Engineer: The target is aspartate 1-decarboxylase, the enzyme that converts aspartate to beta-alanine, and the binder is a 70-residue minibinder.

Target sequence: MMIEVLKSKLHCVRVTEANLNYMGSITIDEDLMDAANMIAGEKVHIVDNNNGERFETYIIKGERGSGCICLNGAAARKVQVGDIVIIMSYAMMDFEEAKSFKPTVVFPDSAMNKIV

Starting binder: SERRRRENEVYLRELLEWVRQRGLSAEATFELLLQKFPGMSAREAVREFIRVMREEGYYEHMAALRRLAR

The two are predicted to dock like this:
Amino acid sequence: MMIEVLKSKLHCVRVTEANLNYMGSITIDEDLMDAANMIAGEKVHIVDNNNGERFETYIIKGERGSGCICLNGAAARKVQVGDIVIIMSYAMMDFEEAKSFKPTVVFPDSAMNKIV
Amino acid sequence: SERRRRENEVYLRELLEWVRQRGLSAEATFELLLQKFPGMSAREAVREFIRVMREEGYYEHMAALRRLAR
Repeated sequence: MMIEVLKSKLHCVRVTEANLNYMGSITIDEDLMDAANMIAGEKVHIVDNNNGERFETYIIKGERGSGCICLNGAAARKVQVGDIVIIMSYAMMDFEEAKSFKPTVVFPDSAMNKIV
Repeated sequence: SERRRRENEVYLRELLEWVRQRGLSAEATFELLLQKFPGMSAREAVREFIRVMREEGYYEHMAALRRLAR
């Protein structure tokens, strides 16, 4: 039986930019992507802790080491700069495999969005 | 509330796994604990984190964390 389980989570990072002038996406510092085992084009679920909004979008690579978390396009309307968000991705896997699967959960410093 | 406490326990266990994986210092652990659980006092956060640490068999940093929370 196939189920959907958490694969990756960036736990509480700070939105650094919200840009209405691009296609709907989220730009994420590539260092954070690597740490969370996330790739460009990956679908992510985003929860905004400040306003309770929940939505889905896809990842664009951001400048490595910049700490950027930028919501683009329509997604930018759901957040404000300074909001704390949780960014999650999921995988489909067999139920028995899922029992021993460990997701990659990352706790960056939220002030700088840096791996400490 | 009990629901909130149970939810915090999940997040505390995830943080502990991160601390183990990264080999974080007591000071870095304390800073992350405060950043990620802003609704708890330093004493509360450390008390709850130490409880989780004991349950998971992780005993490093306990004295240092208690000292930082004073």

What does the site look like?

Analyst: It comprises the target's K9, H11, C12, V105 and V106 in strands, and F107, P108, D109, S110, A111, I115 and V116 in loops. All structures and outcomes here are computed predictions, and real binding may differ.

Engineer: The starting design is the running best. What does L24V, in a binder loop, do to it?

Analyst: The starting binder cannot be placed reliably on the target, so L24 has no known contacts. Predicted affinity is about the same with valine. The placement stays uncertain, and leucine is kept.

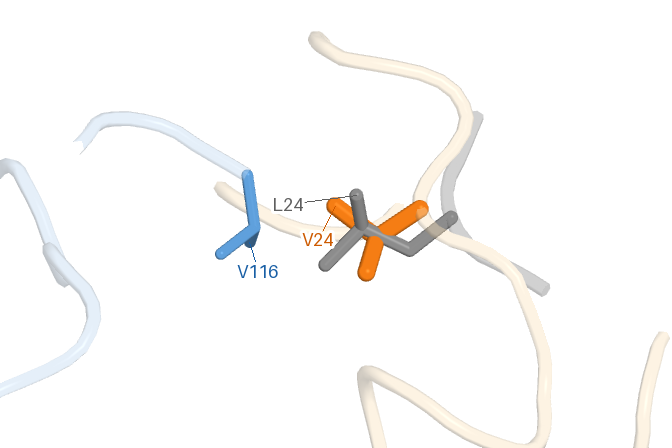
L24V is shown with target V116, with the old side chain in gray, the new one in orange and the target in blue. Each close-up shows one of several predicted models, with close polar atoms joined by dashes; some don't hold up in repeat predictions, and the text doesn't count them.

Engineer: What about K36W, in the binder's helix 2?

Analyst: The partners of K36 are equally uncertain. This design is predicted to bind worse. It also lacks a dependable pose, so no contacts explain the loss, and the start remains the running best.

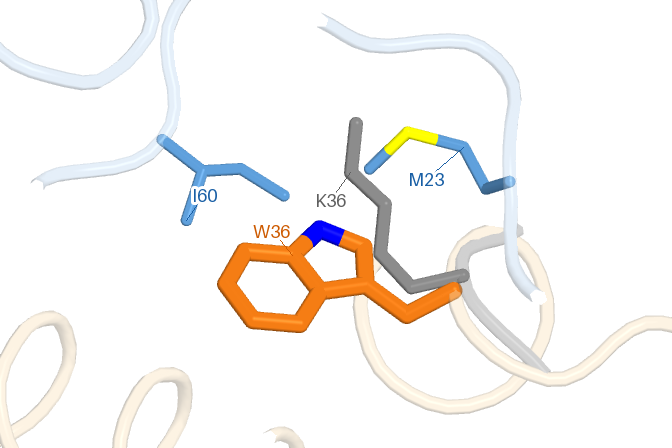
K36W is shown with target M23 and I60, with the old binder laid onto the new pose.

Engineer: And histidine in place of that lysine, K36H?

Analyst: Predicted affinity increases. The binder now has a defined pose, in which H36 hydrogen-bonds to the target's H11 side chain and the backbone of H11 and P108, and rests against H11, C12, F107 and P108. A compact ring that can both donate and accept hydrogen bonds probably suits this spot better than lysine or bulky tryptophan. This becomes the running best.

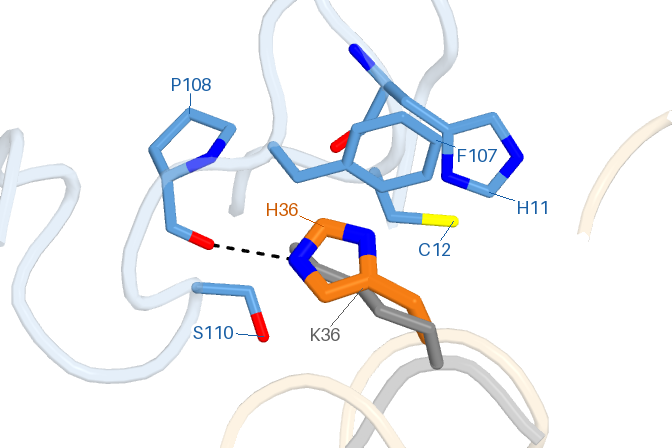
K36H is shown with target H11, C12, F107, P108 and S110.

Engineer: On that background, how does L32F fare?

Analyst: L32, in helix 2, lies against the target's F107 and V116. Phenylalanine brings a large predicted loss. The pose becomes unreliable, perhaps because the rigid ring is too big for the space that leucine fills. L32 stays.

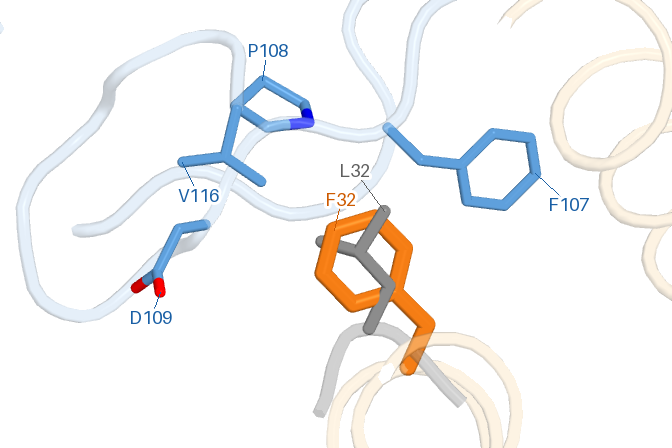
L32F is shown with target F107, P108, D109 and V116.

Engineer: What happens with R22I, in helix 1?

Analyst: R22 hydrogen-bonds to the backbone of the target's V116. With isoleucine, predicted affinity decreases sharply, and the binder has no clear placement. A short hydrocarbon side chain cannot supply that bond, which is the likely cause. Arginine is kept.

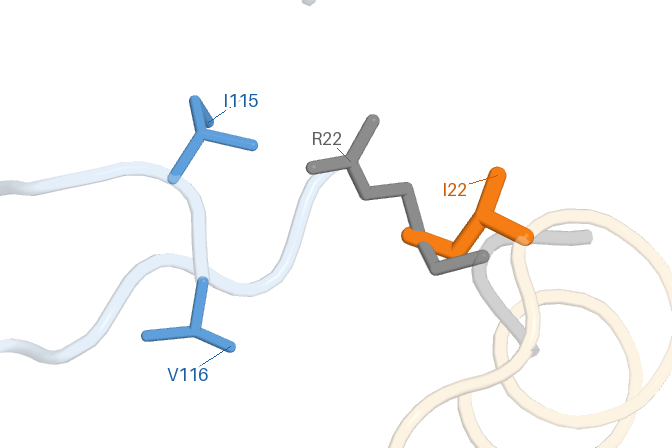
R22I is shown with target I115 and V116, with the variant laid onto the earlier design's pose.

Engineer: Suppose two helix 1 residues change together, E17D/W18H.

Analyst: E17 forms a salt bridge with the target's K102. W18 covers the target's V106, F107 and I115 and hydrogen-bonds to the F107 backbone. The pair is predicted to bind far worse, with no trustworthy pose. Aspartate has less reach and histidine less nonpolar surface, so either could contribute. Neither is carried forward.

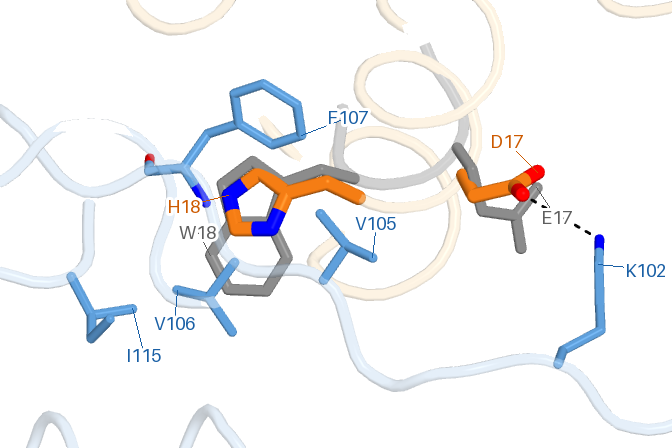
E17D/W18H is shown with target K102, V105, V106, F107 and I115.

Engineer: And A28D/E31R, in helix 2?

Analyst: Neither A28 nor E31 touches the target consistently. Together the mutations give a predicted gain. D28 meets the target's V116, and R31 forms a salt bridge with its D109. Replacing a negative charge with a positive one near an aspartate plausibly helps, but the two effects cannot be separated. Both join H36 in the running best.

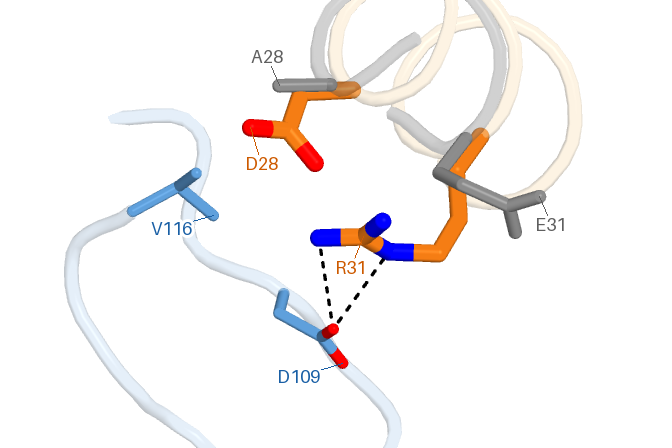
A28D/E31R is shown with target D109 and V116.

Engineer: What does L15F do?

Analyst: L15, in helix 1, sits against the target's F107. The design is predicted to bind better. F15 keeps that partner, while the binder's L32 gains contact with target V116, and its Q35 with target S110. Contact between the aromatic rings may seat both helices more snugly. F15 is carried forward.

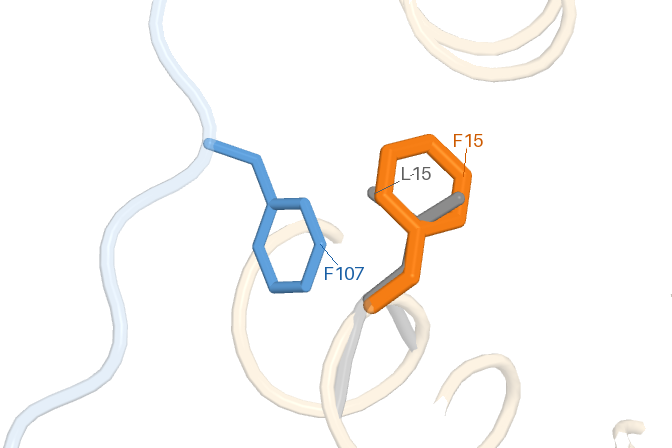
L15F is shown with target F107.

Engineer: Back at binder position 36, what about H36M?

Analyst: H36 has its hydrogen bonds to the target's H11 and P108, and also touches C12 and F107. Predicted affinity decreases with methionine, which contacts only F107. Elsewhere, the binder's Y11 meets target H11, and its Q35 trades packing against target S110 for a hydrogen bond. These apparently fail to make up for histidine's polar network, so H36 stays.

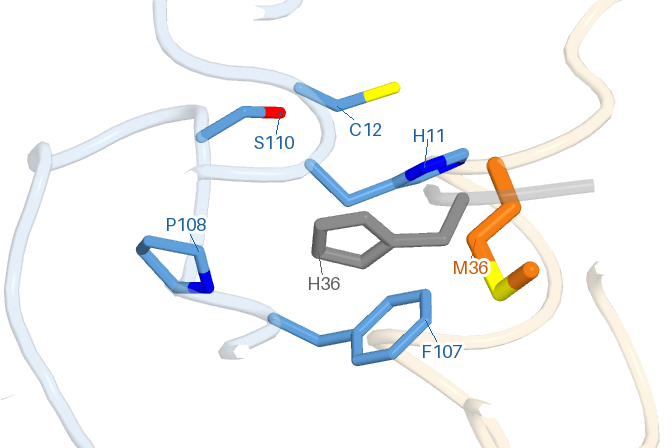
H36M is shown with target H11, C12, F107, P108 and S110.

Engineer: How does L32M compare with the running best?

Analyst: There, L32 rests against the target's D109 and V116. The result is a predicted loss. M32 keeps V116 but touches the target's P108 instead of D109. Since phenylalanine also loses, leucine's branched shape seems to matter beyond its being hydrophobic. It is retained.

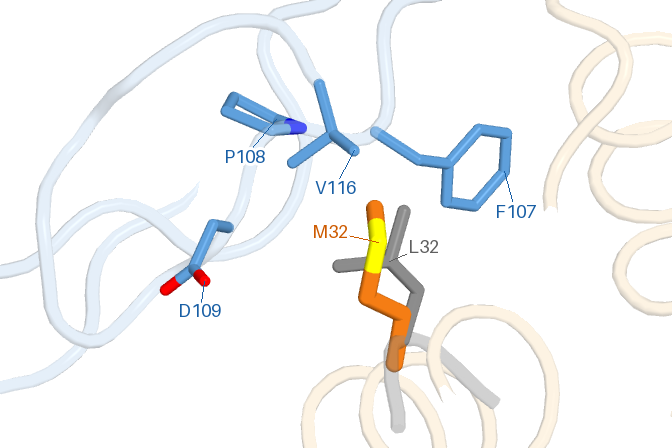
L32M is shown with target F107, P108, D109 and V116.

Engineer: What comes of W18V/R31K?

Analyst: W18 spans the target's V106, F107 and I115 and bonds to the F107 backbone, while R31 pairs with target D109. Predicted affinity decreases greatly. K31 preserves the salt bridge, but V18 reaches only F107 and makes no hydrogen bond. That points toward the missing tryptophan, though this design does not isolate it. Both mutations are dropped.

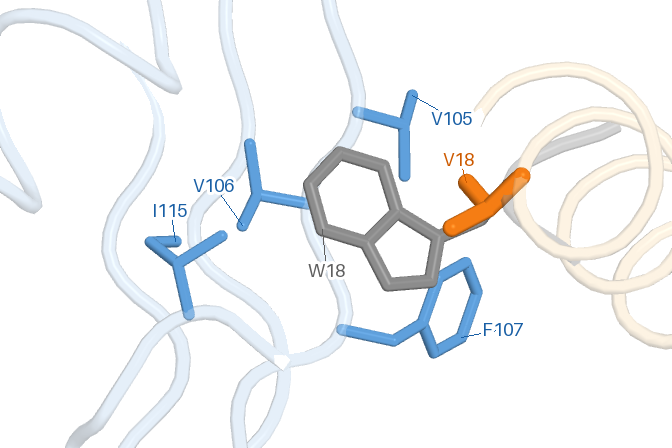
W18V is shown with target V105, V106, F107 and I115.

Engineer: And E14S, in helix 1?

Analyst: E14 makes a salt bridge with the target's K9 and lies along V105 and F107. Predicted affinity is essentially unchanged. S14 retains only the F107 contact, so the bridge may add little, as often happens when water competes for the charges. The running best keeps E14.

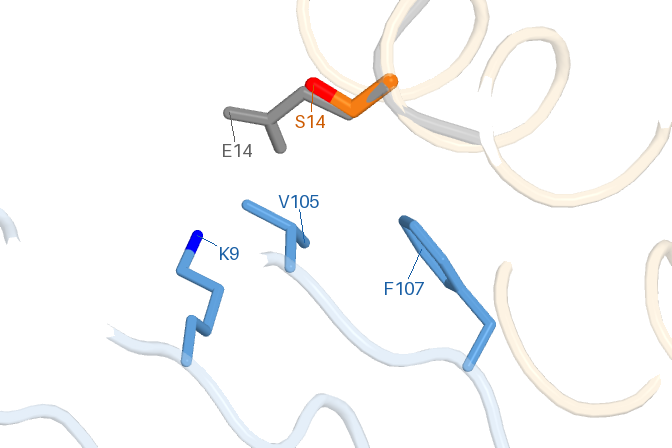
E14S is shown with target K9, V105 and F107.

Engineer: What is the prediction for R22V?

Analyst: R22 now leans on the target's I115 as well as bonding to the V116 backbone. The valine design is predicted to bind much worse and cannot be positioned with confidence. As with isoleucine, the likely problem is the loss of arginine's reach and hydrogen-bonding tip. R22 remains.

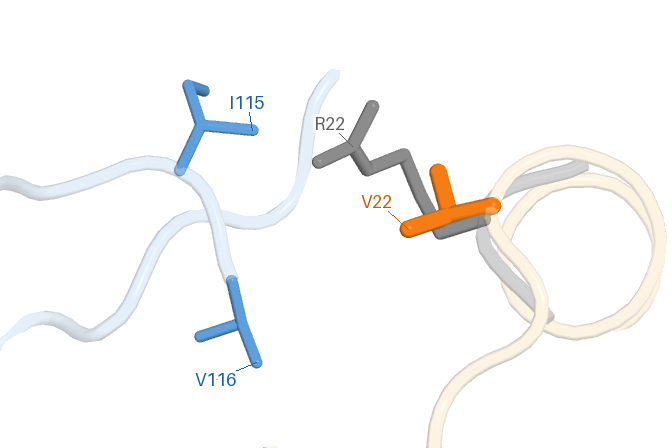
R22V is shown with target I115 and V116, with the variant laid onto the earlier design's pose.

Engineer: How about Q35D, in helix 2?

Analyst: Q35 nestles against the target's D109 and S110, hydrogen-bonding to D109 and the S110 backbone. Aspartate produces a predicted loss. D35 bonds to both the side chain and backbone of S110, but puts a negative charge beside D109. Repulsion probably outweighs the added bond, and glutamine stays.

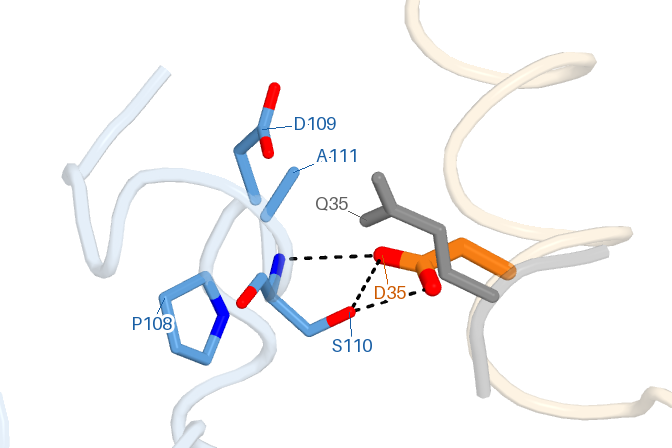
Q35D is shown with target P108, D109, S110 and A111.

Engineer: And the combination W18L/Q35N?

Analyst: W18 engages the target's V106, F107 and I115, and Q35 its D109 and S110. The predicted loss is large, and no reliable pose remains. Leucine lacks tryptophan's broad ring and hydrogen-bond donor, while asparagine is shorter than glutamine. Either or both could be responsible, and neither is kept.

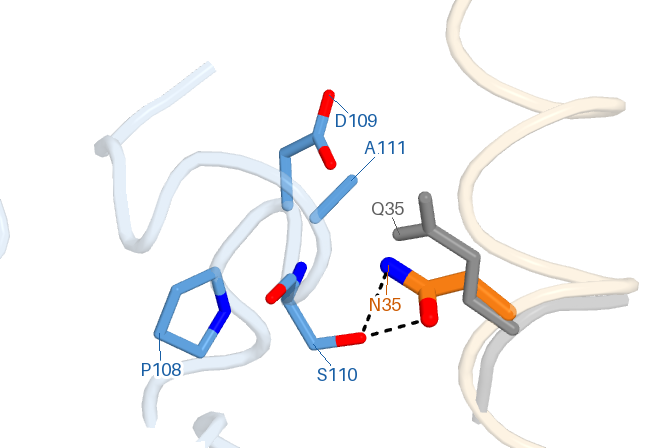
Q35N is shown with target P108, D109, S110 and A111.

Engineer: What if binder position 14 becomes hydrophobic, with E14L?

Analyst: E14 still pairs with the target's K9 and touches V105 and F107. The design is predicted to bind about equally well. Like serine, leucine contacts only F107, which suggests that this position tolerates quite different side chains. The running best is unchanged.

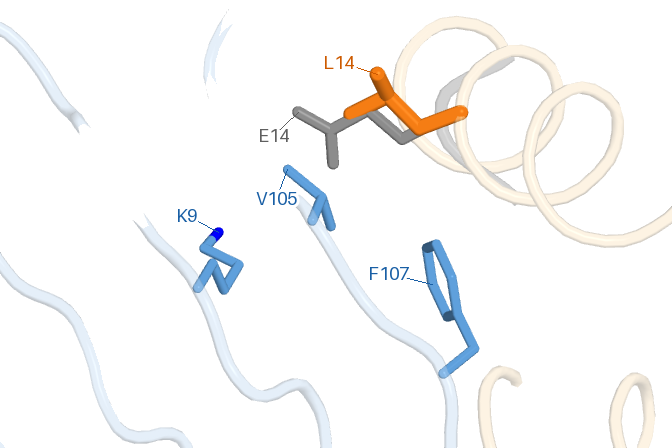
E14L is shown with target K9, V105 and F107.

Engineer: What does Q35E do?

Analyst: Q35 has its hydrogen bonds to target D109 and the S110 backbone. Predicted affinity decreases. E35 still touches both residues and keeps the backbone bond, and the binder's F37 gains contact with target F107. However, the bond to D109 gives way to two neighboring negative charges. Glutamate is nearly the same shape as glutamine, so charge is the likely cause, as with aspartate. Q35 is retained.

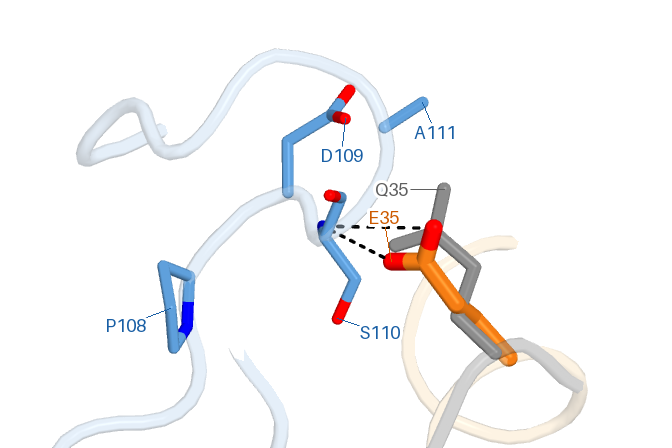
Q35E is shown with target P108, D109, S110 and A111.

Engineer: How does W18Y fare on its own?

Analyst: W18 lies across the target's V106, F107 and I115 and bonds to the F107 backbone. With tyrosine, the design is predicted to bind worse. Y18 holds V106 and F107 but loses I115 and the hydrogen bond. The binder's F37 gains target F107, while its E17 loses the bridge to target K102 and its Q35 no longer presses against target S110. Tryptophan's larger ring and its NH group probably fit this patch better, so it stays.

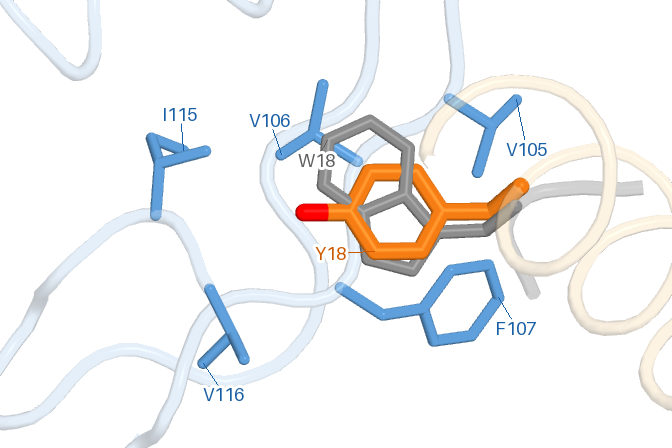
W18Y is shown with target V105, V106, F107, I115 and V116.

Engineer: And Y11T, in helix 1?

Analyst: The binder's Y11 only grazes the target's K9 and F107. Predicted affinity increases with threonine, which settles against the target's H11 and F107. The smaller side chain may fit closely where the ring does not. T11 is carried forward.

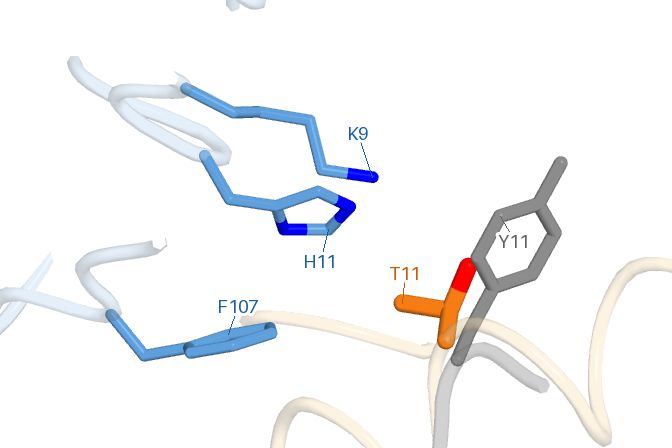
Y11T is shown with target K9, H11 and F107.

Engineer: Which design is best overall?

Analyst: The one carrying Y11T/L15F/A28D/E31R/K36H. It is predicted to bind far better than the start, and its interface is modelled with confidence.

Its sequence: SERRRRENEVTLREFLEWVRQRGLSAEDTFRLLLQHFPGMSAREAVREFIRVMREEGYYEHMAALRRLAR

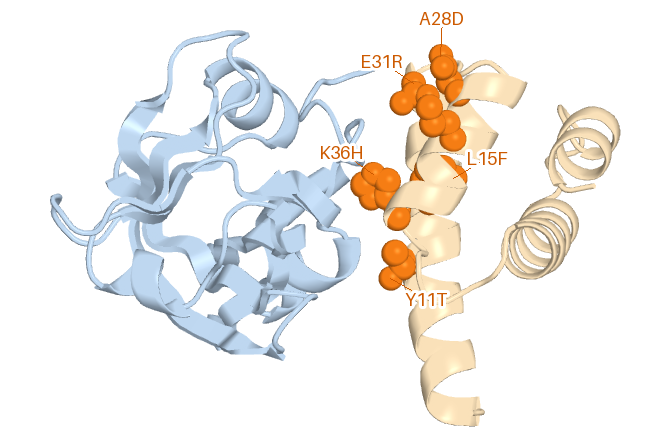
The whole final complex is shown with the target in pale blue, the binder in pale orange and the side chains that differ from the start as orange spheres.

Engineer: What does this target want from a binder?

Analyst: The predictions favor two helices gathered around the target's F107 and the loop that follows it. On helix 1, they favor a small threonine at 11, an aromatic phenylalanine at 15, and tryptophan at 18, which combines broad hydrophobic contact with a backbone hydrogen bond. Arginine at 22 reaches the backbone of target V116. Position 14 is tolerant despite its salt bridge.

On helix 2, they favor leucine at 32, neutral glutamine at 35 beside target D109 and S110, and histidine at 36 to bond with target H11 and P108. Aspartate at 28 and arginine at 31 are favored as a pair, meeting target V116 and D109 respectively.

The predictions argue against smaller side chains at binder position 18, short hydrophobic ones at 22, phenylalanine or methionine at 32, a negative charge at 35, and lysine, tryptophan or methionine at 36.